# Designing a nanobody against a GIY-YIG nuclease family protein

The target is a GIY-YIG nuclease family protein from Actinomycetes.

Target sequence: MRVKVLQEGPLFKFSDWPNDLVPDIAIGVYTVWHGDMLLYAGMSGRELRPEQLEIQPGQPRKPQGLWTRLRAHASGRRSGDQFNVYICDRLVIPTLTPEQQADLGRGHLSLDQLTRDYIRKHLGYRFLTCTSASKAREIESVVRAGGLRAGPPYLNPLRGPVLGLAVGLESDVVDVESPVMKPG

Starting nanobody, numbered sequentially along its chain: QVQLVESGGGLVQAGGSLRLSCAASGRTSGPLAMGWFRQAPGKEREFVAVVNLVLDTTDYAHSVKGRFTISRDNAKNTVYLQMNSLKPEDTAVYYCAVLTLEPGGTIYYYWGQGTQVTVSS

Predicted structure:
């Protein structure tokens, strides 16, 4: 699966969730976008084995992997969903006026609802499926390090082309001289 | 780096009007909000008006509601403050501000140099 699908593939809107094109049980990688701005990248399905990816007649099935992850993001609920925490902390809360802050205290506004409204109104996603968690992790790592033309995702912790160099290692040789990370 | 250039300030009689402009240039790919603050001599800087690009709302300080209107020209990356029915208490230096999201999730505030508004009685 080509990493470019995560930037150049079909963009699906969270406002249209649920999405029948996302498999009920799948390992994969996804990207979240506000227009052309790459906000977030993630993977799901870490605990799935290859045999679990096959449809088996008569067996009860609950969604796992990409589907449940994207549903959680679409909900705007911050509990148990780091993406929703980032959206709320980095985008929603910093834009609140003092009156809106007072309305939160009065119970007239909900941070989860504001987060859900923003996600559904402004955000879309792209995804790809993988046959293994190790491949999905590899792809996610490339995207988070700035491997897409859009550069590294704004909300994920920063990663250089070599793990750990941006956080405390001595070498700058893996960083681009420009503030824009080139896509792979 | 975002650079903000304010214009449109000046001297005006009470009851008059002014329109402030703020042009943003440089890297503006992640604006979350654009707005205006003001600071009168001897006072702290106070909020005036904001365009919230996350919530798609506008909001105003109570003291200016109904008299001031904020608007934005997305194509020019410019925000405006139309100030009507001006009062001497509106006299202040008016600052444009932009709140941005930067890579790594850092939130930055950028400020203009300010433009003087003086309302005479």
């Amino acid at each position: 699966m080509r990493v470019k699908v995560l930037q150049e593939g079909p963009l699906f809107k969270f406002s249209d969730w649920p999405n029948d094109l996302v498999p009920d049980i799948a390992i994969g990688v996804y990207t979240v976008w506000h227009g052309d701005m790459l906000l977030y990248a993630g993977m799901s399905g870490r605990e799935l084995r290859p045999e679990q990816l096959e449809i088996q007649p008569g067996q009860p099935r609950k969604p796992q992997g990409l589907w449940t992850r994207l549903r959680a993001h679409a909900s705007g609920r911050r509990s148990g969903d780091q993406f929703n925490v980032y959206i709320c902390d980095r985008l929603v809360i910093p834009t609140l006026t003092p009156e809106q802050q007072a309305d939160l205290g009065r119970g007239h506004l909900s941070l989860d609802q504001l987060t859900r409204d923003y996600i559904r109104k402004h955000l879309g996603y792209r995804f790809l499926t993988c046959t293994s968690a190790s491949k999905a992790r590899e792809i996610e790592s490339v995207v988070r390090a700035g491997g897409l033309r859009a550069g590294p995702p704004y909300l994920n912790p920063l990663r250089g082309p070599v793990l750990g160099l941006a956080v405390g290692l001595e070498s700058d040789v893996v960083d681009v001289e420009s503030p824009v990370m080139k896509p792979g | 780096q975002v650079q903000l250039v304010e214009s449109g300030g000046g001297l005006v009689q009470a009851g008059g009007s002014l329109r402030l402009s703020c042009a943003a240039s440089g890297r503006t790919s992640g604006p979350l909000a654009m707005g205006w603050f003001r600071q009168a001599p001897g006072k702290e800087r106070e909020f005036v008006a904001v365009v919230n690009l996350v919530l798609d709302t506008t909001d105003y300080a109570h003291s200016v509601k109904g008299r001031f209107t904020i608007s934005r020209d997305n194509a020019k990356n410019t925000v405006y403050l139309q100030m009507n029915s001006l009062k001497p208490e509106d006299t202040a230096v008016y600052y444009c501000a932009v709140l941005t999201l930067e890579p790594g999730g850092t939130i930055y505030y950028y400020w203009g140099q300010g433009t003087q508004v003086t309302v005479s009685s």

All structures and binding changes here are computed predictions, not laboratory measurements.

## Variant 1

Q: What follows from changing the binder's aspartate 59 to leucine, in CDR2?

A: The replacement is expected to reduce affinity sharply, so the starting design remains the running best. Asp59 hydrogen-bonds to and rests against target Thr97. Leucine's side chain cannot form that bond, but the variant has no reliable pose, leaving the cause uncertain.

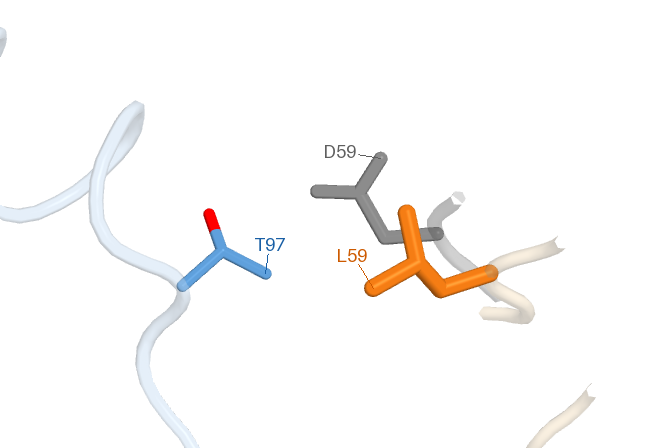
Aspartate 59 to leucine near target Thr97, with the old side chain gray, the new one orange and target residues blue. These views use one predicted model apiece and draw its polar contacts as dashes; a bond that most other predictions lack is treated as absent in the text.

## Variant 2

Q: How does the binder fare with isoleucine 107 to threonine, in CDR3?

A: It is a better predicted binder and becomes the running best. Ile107 packs against target Arg90 and Pro94, whereas threonine only grazes them. A smaller side chain may sit more comfortably beside this helix.

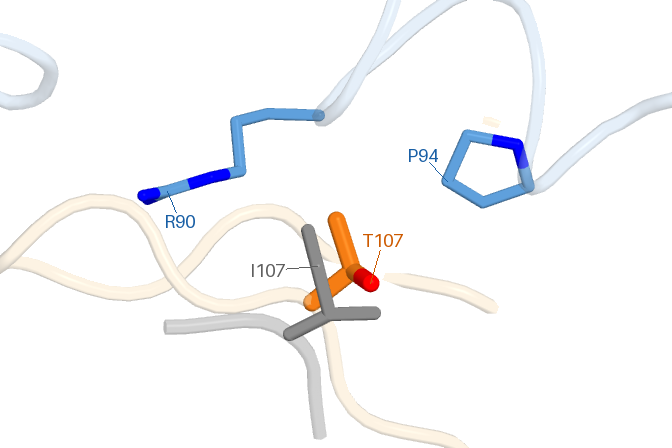
Isoleucine 107 to threonine, with target Arg90 and Pro94.

## Variant 3

Q: What about valine 54 to lysine in CDR2, together with threonine 107 to proline?

A: The calculation strongly disfavors the pair, which is dropped. Binder Val54 nestles against target Leu91, Val92, Thr95 and Tyr118, but lysine finds no lasting partner. The binder adopts a different pose, with its Pro107 leaving target Arg90 and Pro94 for His34, Met37 and Leu91. A charge probably suits valine's largely nonpolar site badly, though proline could also be responsible.

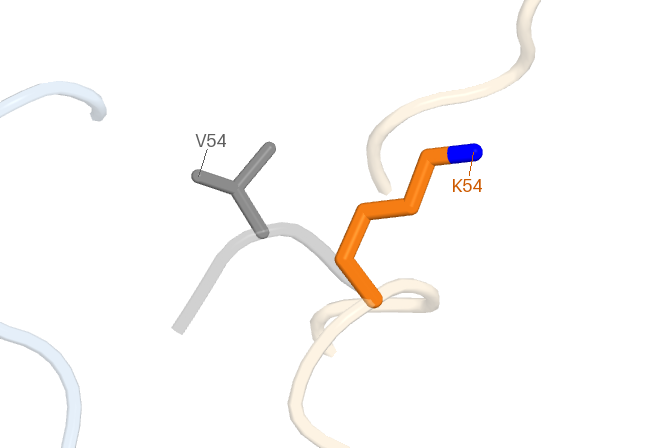
Valine 54 to lysine, with the old binder laid onto the new pose and no target residue close enough to draw.

## Variant 4

Q: Does serine 29 to threonine, in CDR1, change the prediction?

A: Expected affinity is about the same, and the running best stands. Binder Ser29 by now only brushes target Tyr154, while threonine hydrogen-bonds to it. The added bond brings no evident benefit.

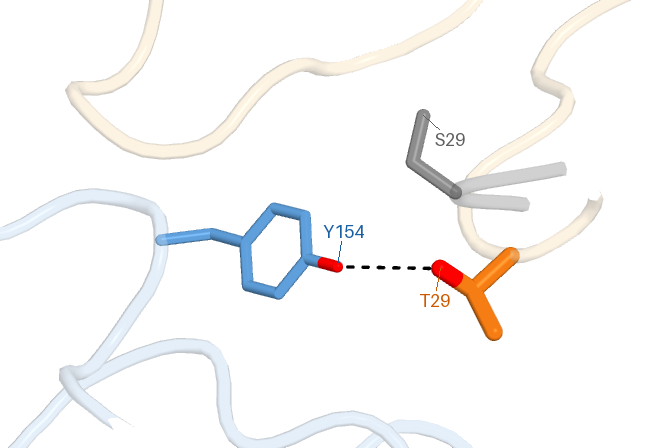
Serine 29 to threonine, with target Tyr154.

## Variant 5

Q: What is the effect of leucine 99 to phenylalanine with threonine 106 to aspartate, both in CDR3?

A: This is a much poorer predicted binder and is set aside. Phenylalanine keeps leucine's contacts with target Pro94 and Thr95, and aspartate, like threonine, scarcely reaches target Arg90. Elsewhere, binder Asp56 stops packing on target His122. The ring may be too bulky, but neither replacement is tested alone.

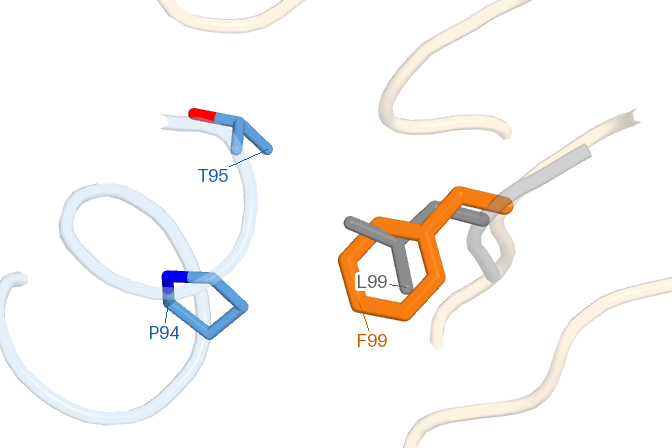
Leucine 99 to phenylalanine, with target Pro94 and Thr95.

## Variant 6

Q: What happens on changing glycine 30 to leucine, in CDR1?

A: The replacement is expected to enhance affinity, giving a new running best. Binder Gly30 has no stable contact, whereas leucine lies against His34 and Met37 in the target's strands. Covering this surface with a nonpolar side chain plausibly outweighs binder Asp56's loss of packing on target Lys121.

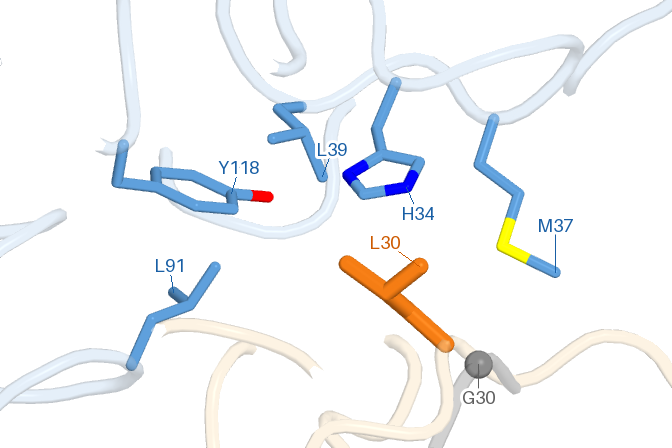
Glycine 30 to leucine, with target His34, Met37, Leu39, Leu91 and Tyr118.

## Variant 7

Q: How does threonine 28 to glycine, in CDR1, fare alongside aspartate 59 to threonine?

A: The calculation favors the pair, and both enter the running best. Binder Gly28 gives up threonine's packing on target Met37 but keeps the backbone hydrogen bond to target Tyr154. Binder position 59 only grazes target Thr97, before and after. Binder Asp56 regains its packing on target Lys121, which may help, but neither replacement can be credited separately.

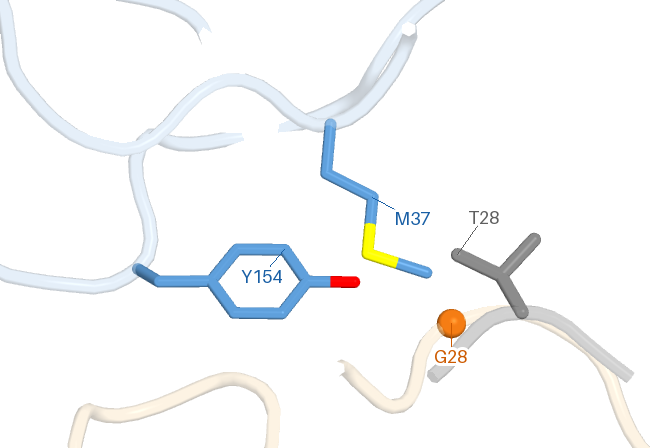
Threonine 28 to glycine, with target Met37 and Tyr154.

## Variant 8

Q: What does aspartate 56 to tryptophan do in CDR2?

A: It is expected to reduce affinity and is not kept. Binder Asp56 forms a salt bridge with target Lys121 and a hydrogen bond to target His122. Tryptophan packs on both and still bonds to the histidine, but the salt bridge disappears and the pose shifts. Charge pairing seems more useful here than bulk.

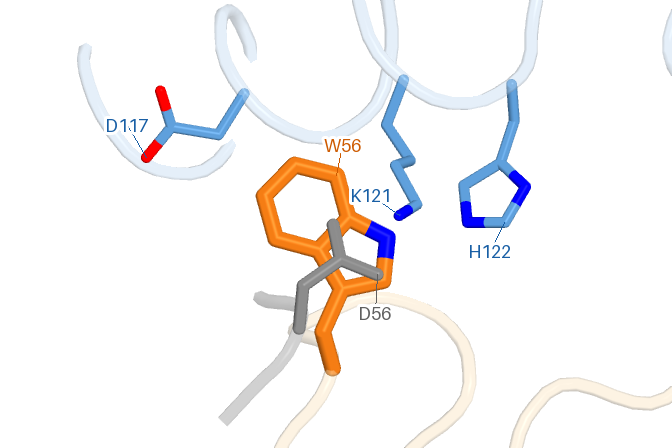
Aspartate 56 to tryptophan, with target Asp117, Lys121 and His122.

## Variant 9

Q: What comes of serine 29 to phenylalanine, plus tyrosine 108 to arginine in CDR3?

A: Predicted binding hardly moves, so the running best stays. Like serine, binder Phe29 just brushes target Met37 and Tyr154. Binder Arg108 loses tyrosine's packing on target Met181, suggesting that this contact is dispensable, unless the two replacements offset each other.

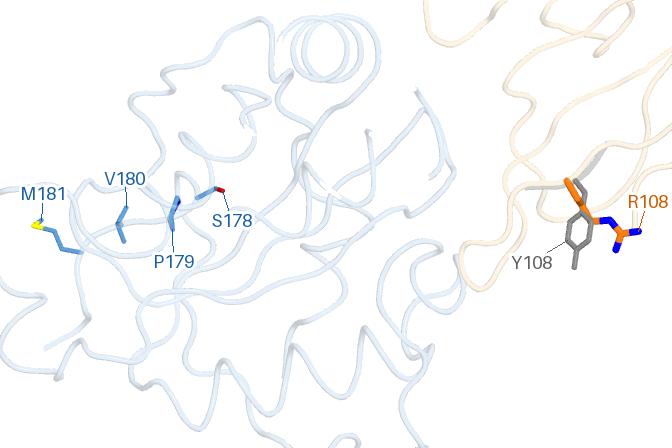
Tyrosine 108 to arginine, with target Ser178, Pro179, Val180 and Met181.

## Variant 10

Q: How does the binder respond to threonine 59 to leucine with threonine 106 to glutamate?

A: The calculation is indifferent, and neither is adopted. Old and new side chains alike make only glancing contact, position 59 with target Thr97 and position 106 with target Arg90. Glutamate forms no salt bridge. Leucine 59 is tolerated here, unlike in variant 1, so its effect apparently depends on the surrounding sequence.

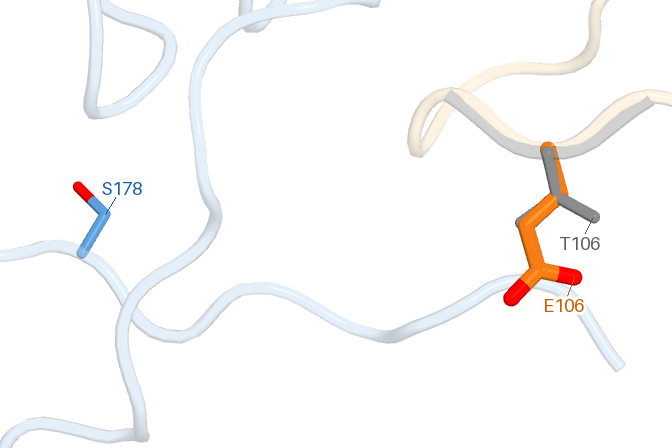
Threonine 106 to glutamate, with target Ser178.

## Variant 11

Q: What about glycine 28 to glutamate and leucine 32 to isoleucine, both in CDR1?

A: The result is a poorer predicted binder, leaving the running best in place. Binder Glu28 preserves the backbone bond to target Tyr154. Binder Ile32 keeps leucine's contact with target Leu91 and adds Thr95. These contacts do not explain the decline, and either replacement could cause it.

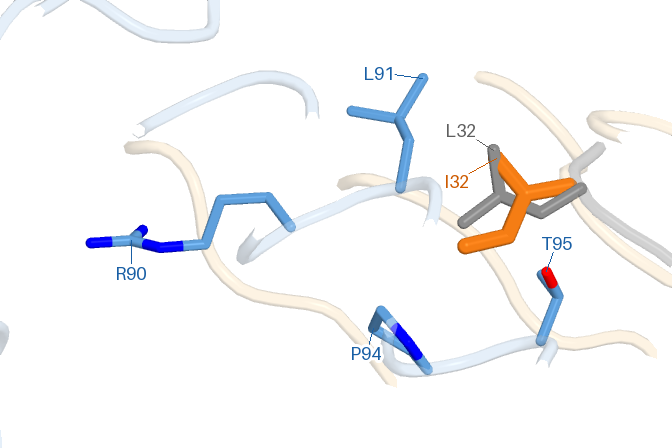
Leucine 32 to isoleucine, with target Arg90, Leu91, Pro94 and Thr95.

## Variant 12

Q: What follows from threonine 100 to valine with threonine 107 to valine, both in CDR3?

A: Expected affinity holds roughly level, and the pair is not retained. Binder position 100 has no persistent target contact either way. Binder Val107 packs on target Arg90, where threonine only skims Arg90 and Pro94.

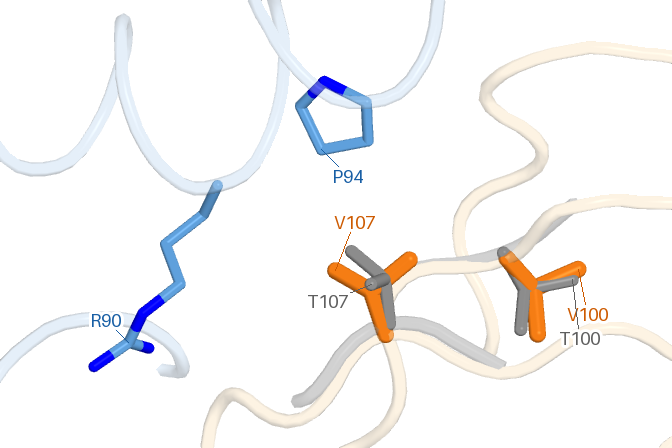
Threonine 100 to valine and threonine 107 to valine, with target Arg90 and Pro94.

## Variant 13

Q: What does threonine 100 to valine do alone?

A: It is neutral in the calculation, so threonine stays. Neither residue engages the target steadily, which probably explains why exchanging a hydroxyl for a methyl group matters little.

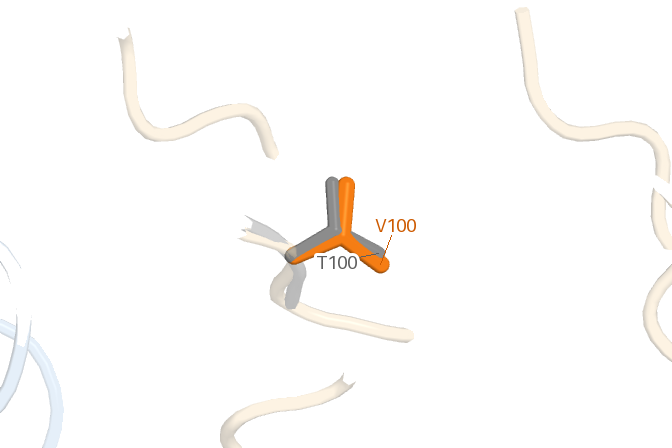
Threonine 100 to valine, with no target residue close enough to draw.

## Variant 14

Q: And threonine 107 to valine alone?

A: This is an equally good predicted binder, and the running best is unchanged. Valine again turns a light touch into packing on target Arg90. Since it matches threonine in size, the gain in variant 2 more likely reflects smaller bulk than added polarity.

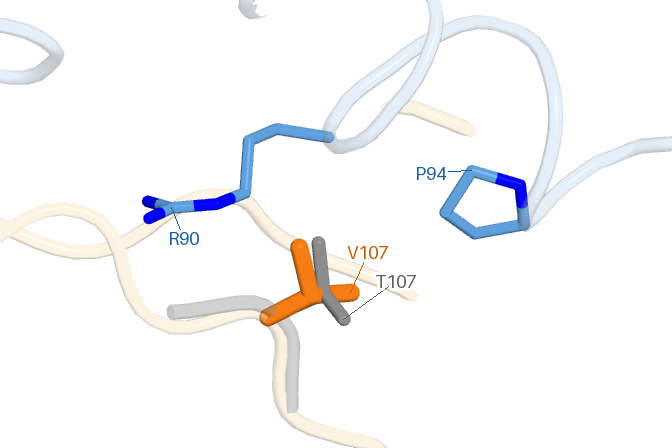
Threonine 107 to valine, with target Arg90 and Pro94.

## Variant 15

Q: How does tyrosine 108 to phenylalanine fare?

A: Predicted affinity is essentially unchanged, and tyrosine is kept. Removing the hydroxyl costs the binder its packing on target Met181. As in variant 9, that contact appears to contribute little.

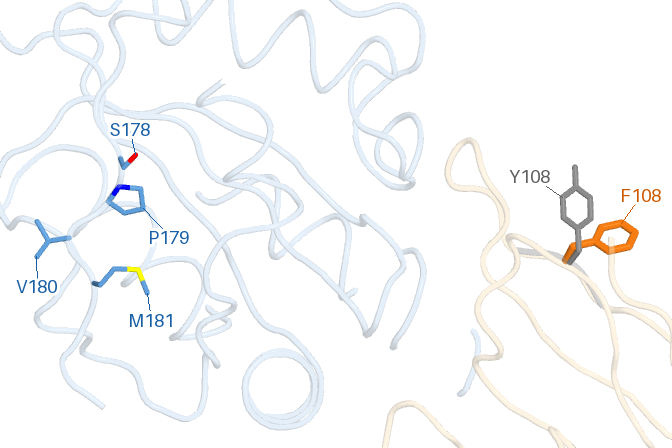
Tyrosine 108 to phenylalanine, with target Ser178, Pro179, Val180 and Met181.

## Variant 16

Q: What happens with asparagine 52 to proline, in CDR2?

A: The calculation strongly disfavors it, and it is discarded. Binder Asn52 packs on target Thr95 and hydrogen-bonds to both its side chain and its backbone. Proline cannot supply those bonds and may distort the loop, although no dependable pose emerges to confirm this.

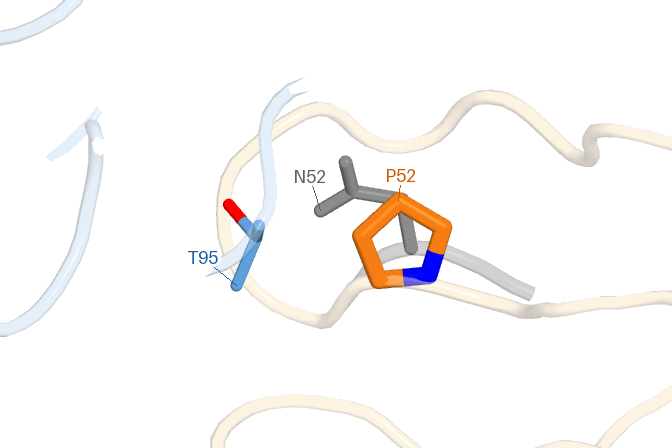
Asparagine 52 to proline, with target Thr95.

## Variant 17

Q: What is the effect of leucine 99 to arginine?

A: A large reduction in affinity is expected, so the running best stands. Binder Arg99 keeps leucine's packing on target Pro94 and adds a hydrogen bond to its backbone, but binder Leu101 loses contact with target Leu91. Together with variant 5, this suggests that larger side chains here disturb neighboring contacts.

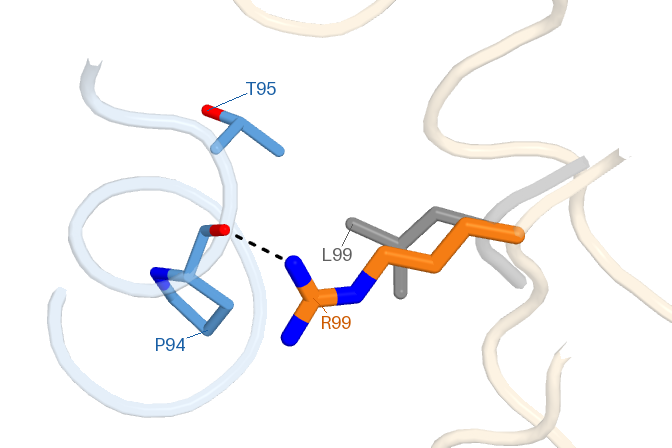
Leucine 99 to arginine, with target Pro94 and Thr95.

## What this target wants from a binder

The overall best is variant 7, a far better predicted binder than the start, with a confidently modelled interface. It carries threonine 28 to glycine, glycine 30 to leucine, aspartate 59 to threonine and isoleucine 107 to threonine.

Final sequence: QVQLVESGGGLVQAGGSLRLSCAASGRGSLPLAMGWFRQAPGKEREFVAVVNLVLDTTTYAHSVKGRFTISRDNAKNTVYLQMNSLKPEDTAVYYCAVLTLEPGGTTYYYWGQGTQVTVSS

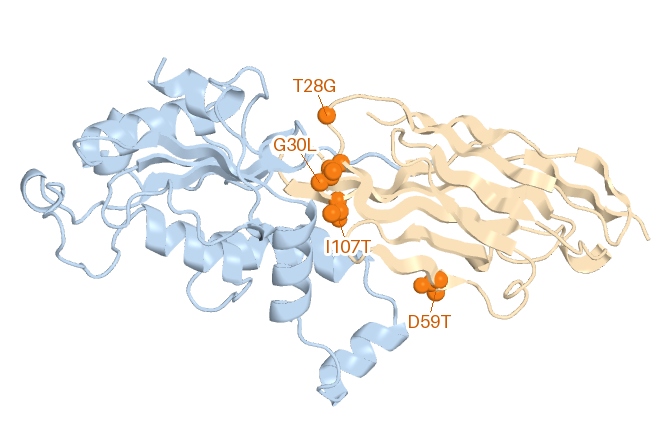
The final complex, with the target pale blue, the binder pale orange and side chains that differ from the start as orange spheres.

The predictions favor compact nonpolar side chains against the target's helical surface: binder Leu32 on Leu91, Val54 on Leu91, Val92, Thr95 and Tyr118, and Leu99 on Pro94. Binder Leu30 extends this coverage to target His34 and Met37. Among polar contacts, they favor binder Asn52 bonding to target Thr95, and an acidic residue at binder position 56 facing target Lys121 and His122.

Other modelled contacts go untested by replacement. Binder Leu55 packs on target Leu114, binder Leu101 on target Leu91, Tyr154 and Leu155, and binder Pro103 on target Tyr154. The backbone of binder Gly105 bonds to target Arg90 and Tyr154, and Gly28's backbone also bonds to Tyr154.

The calculations prefer a small side chain, threonine or valine, at binder position 107, and tolerate the replacements tried at 29, 100 and 108. They argue against proline at 52, tryptophan at 56 and arginine at 99. Less certainly, because these come paired with other replacements, they also argue against lysine at 54, proline at 107 and phenylalanine at 99.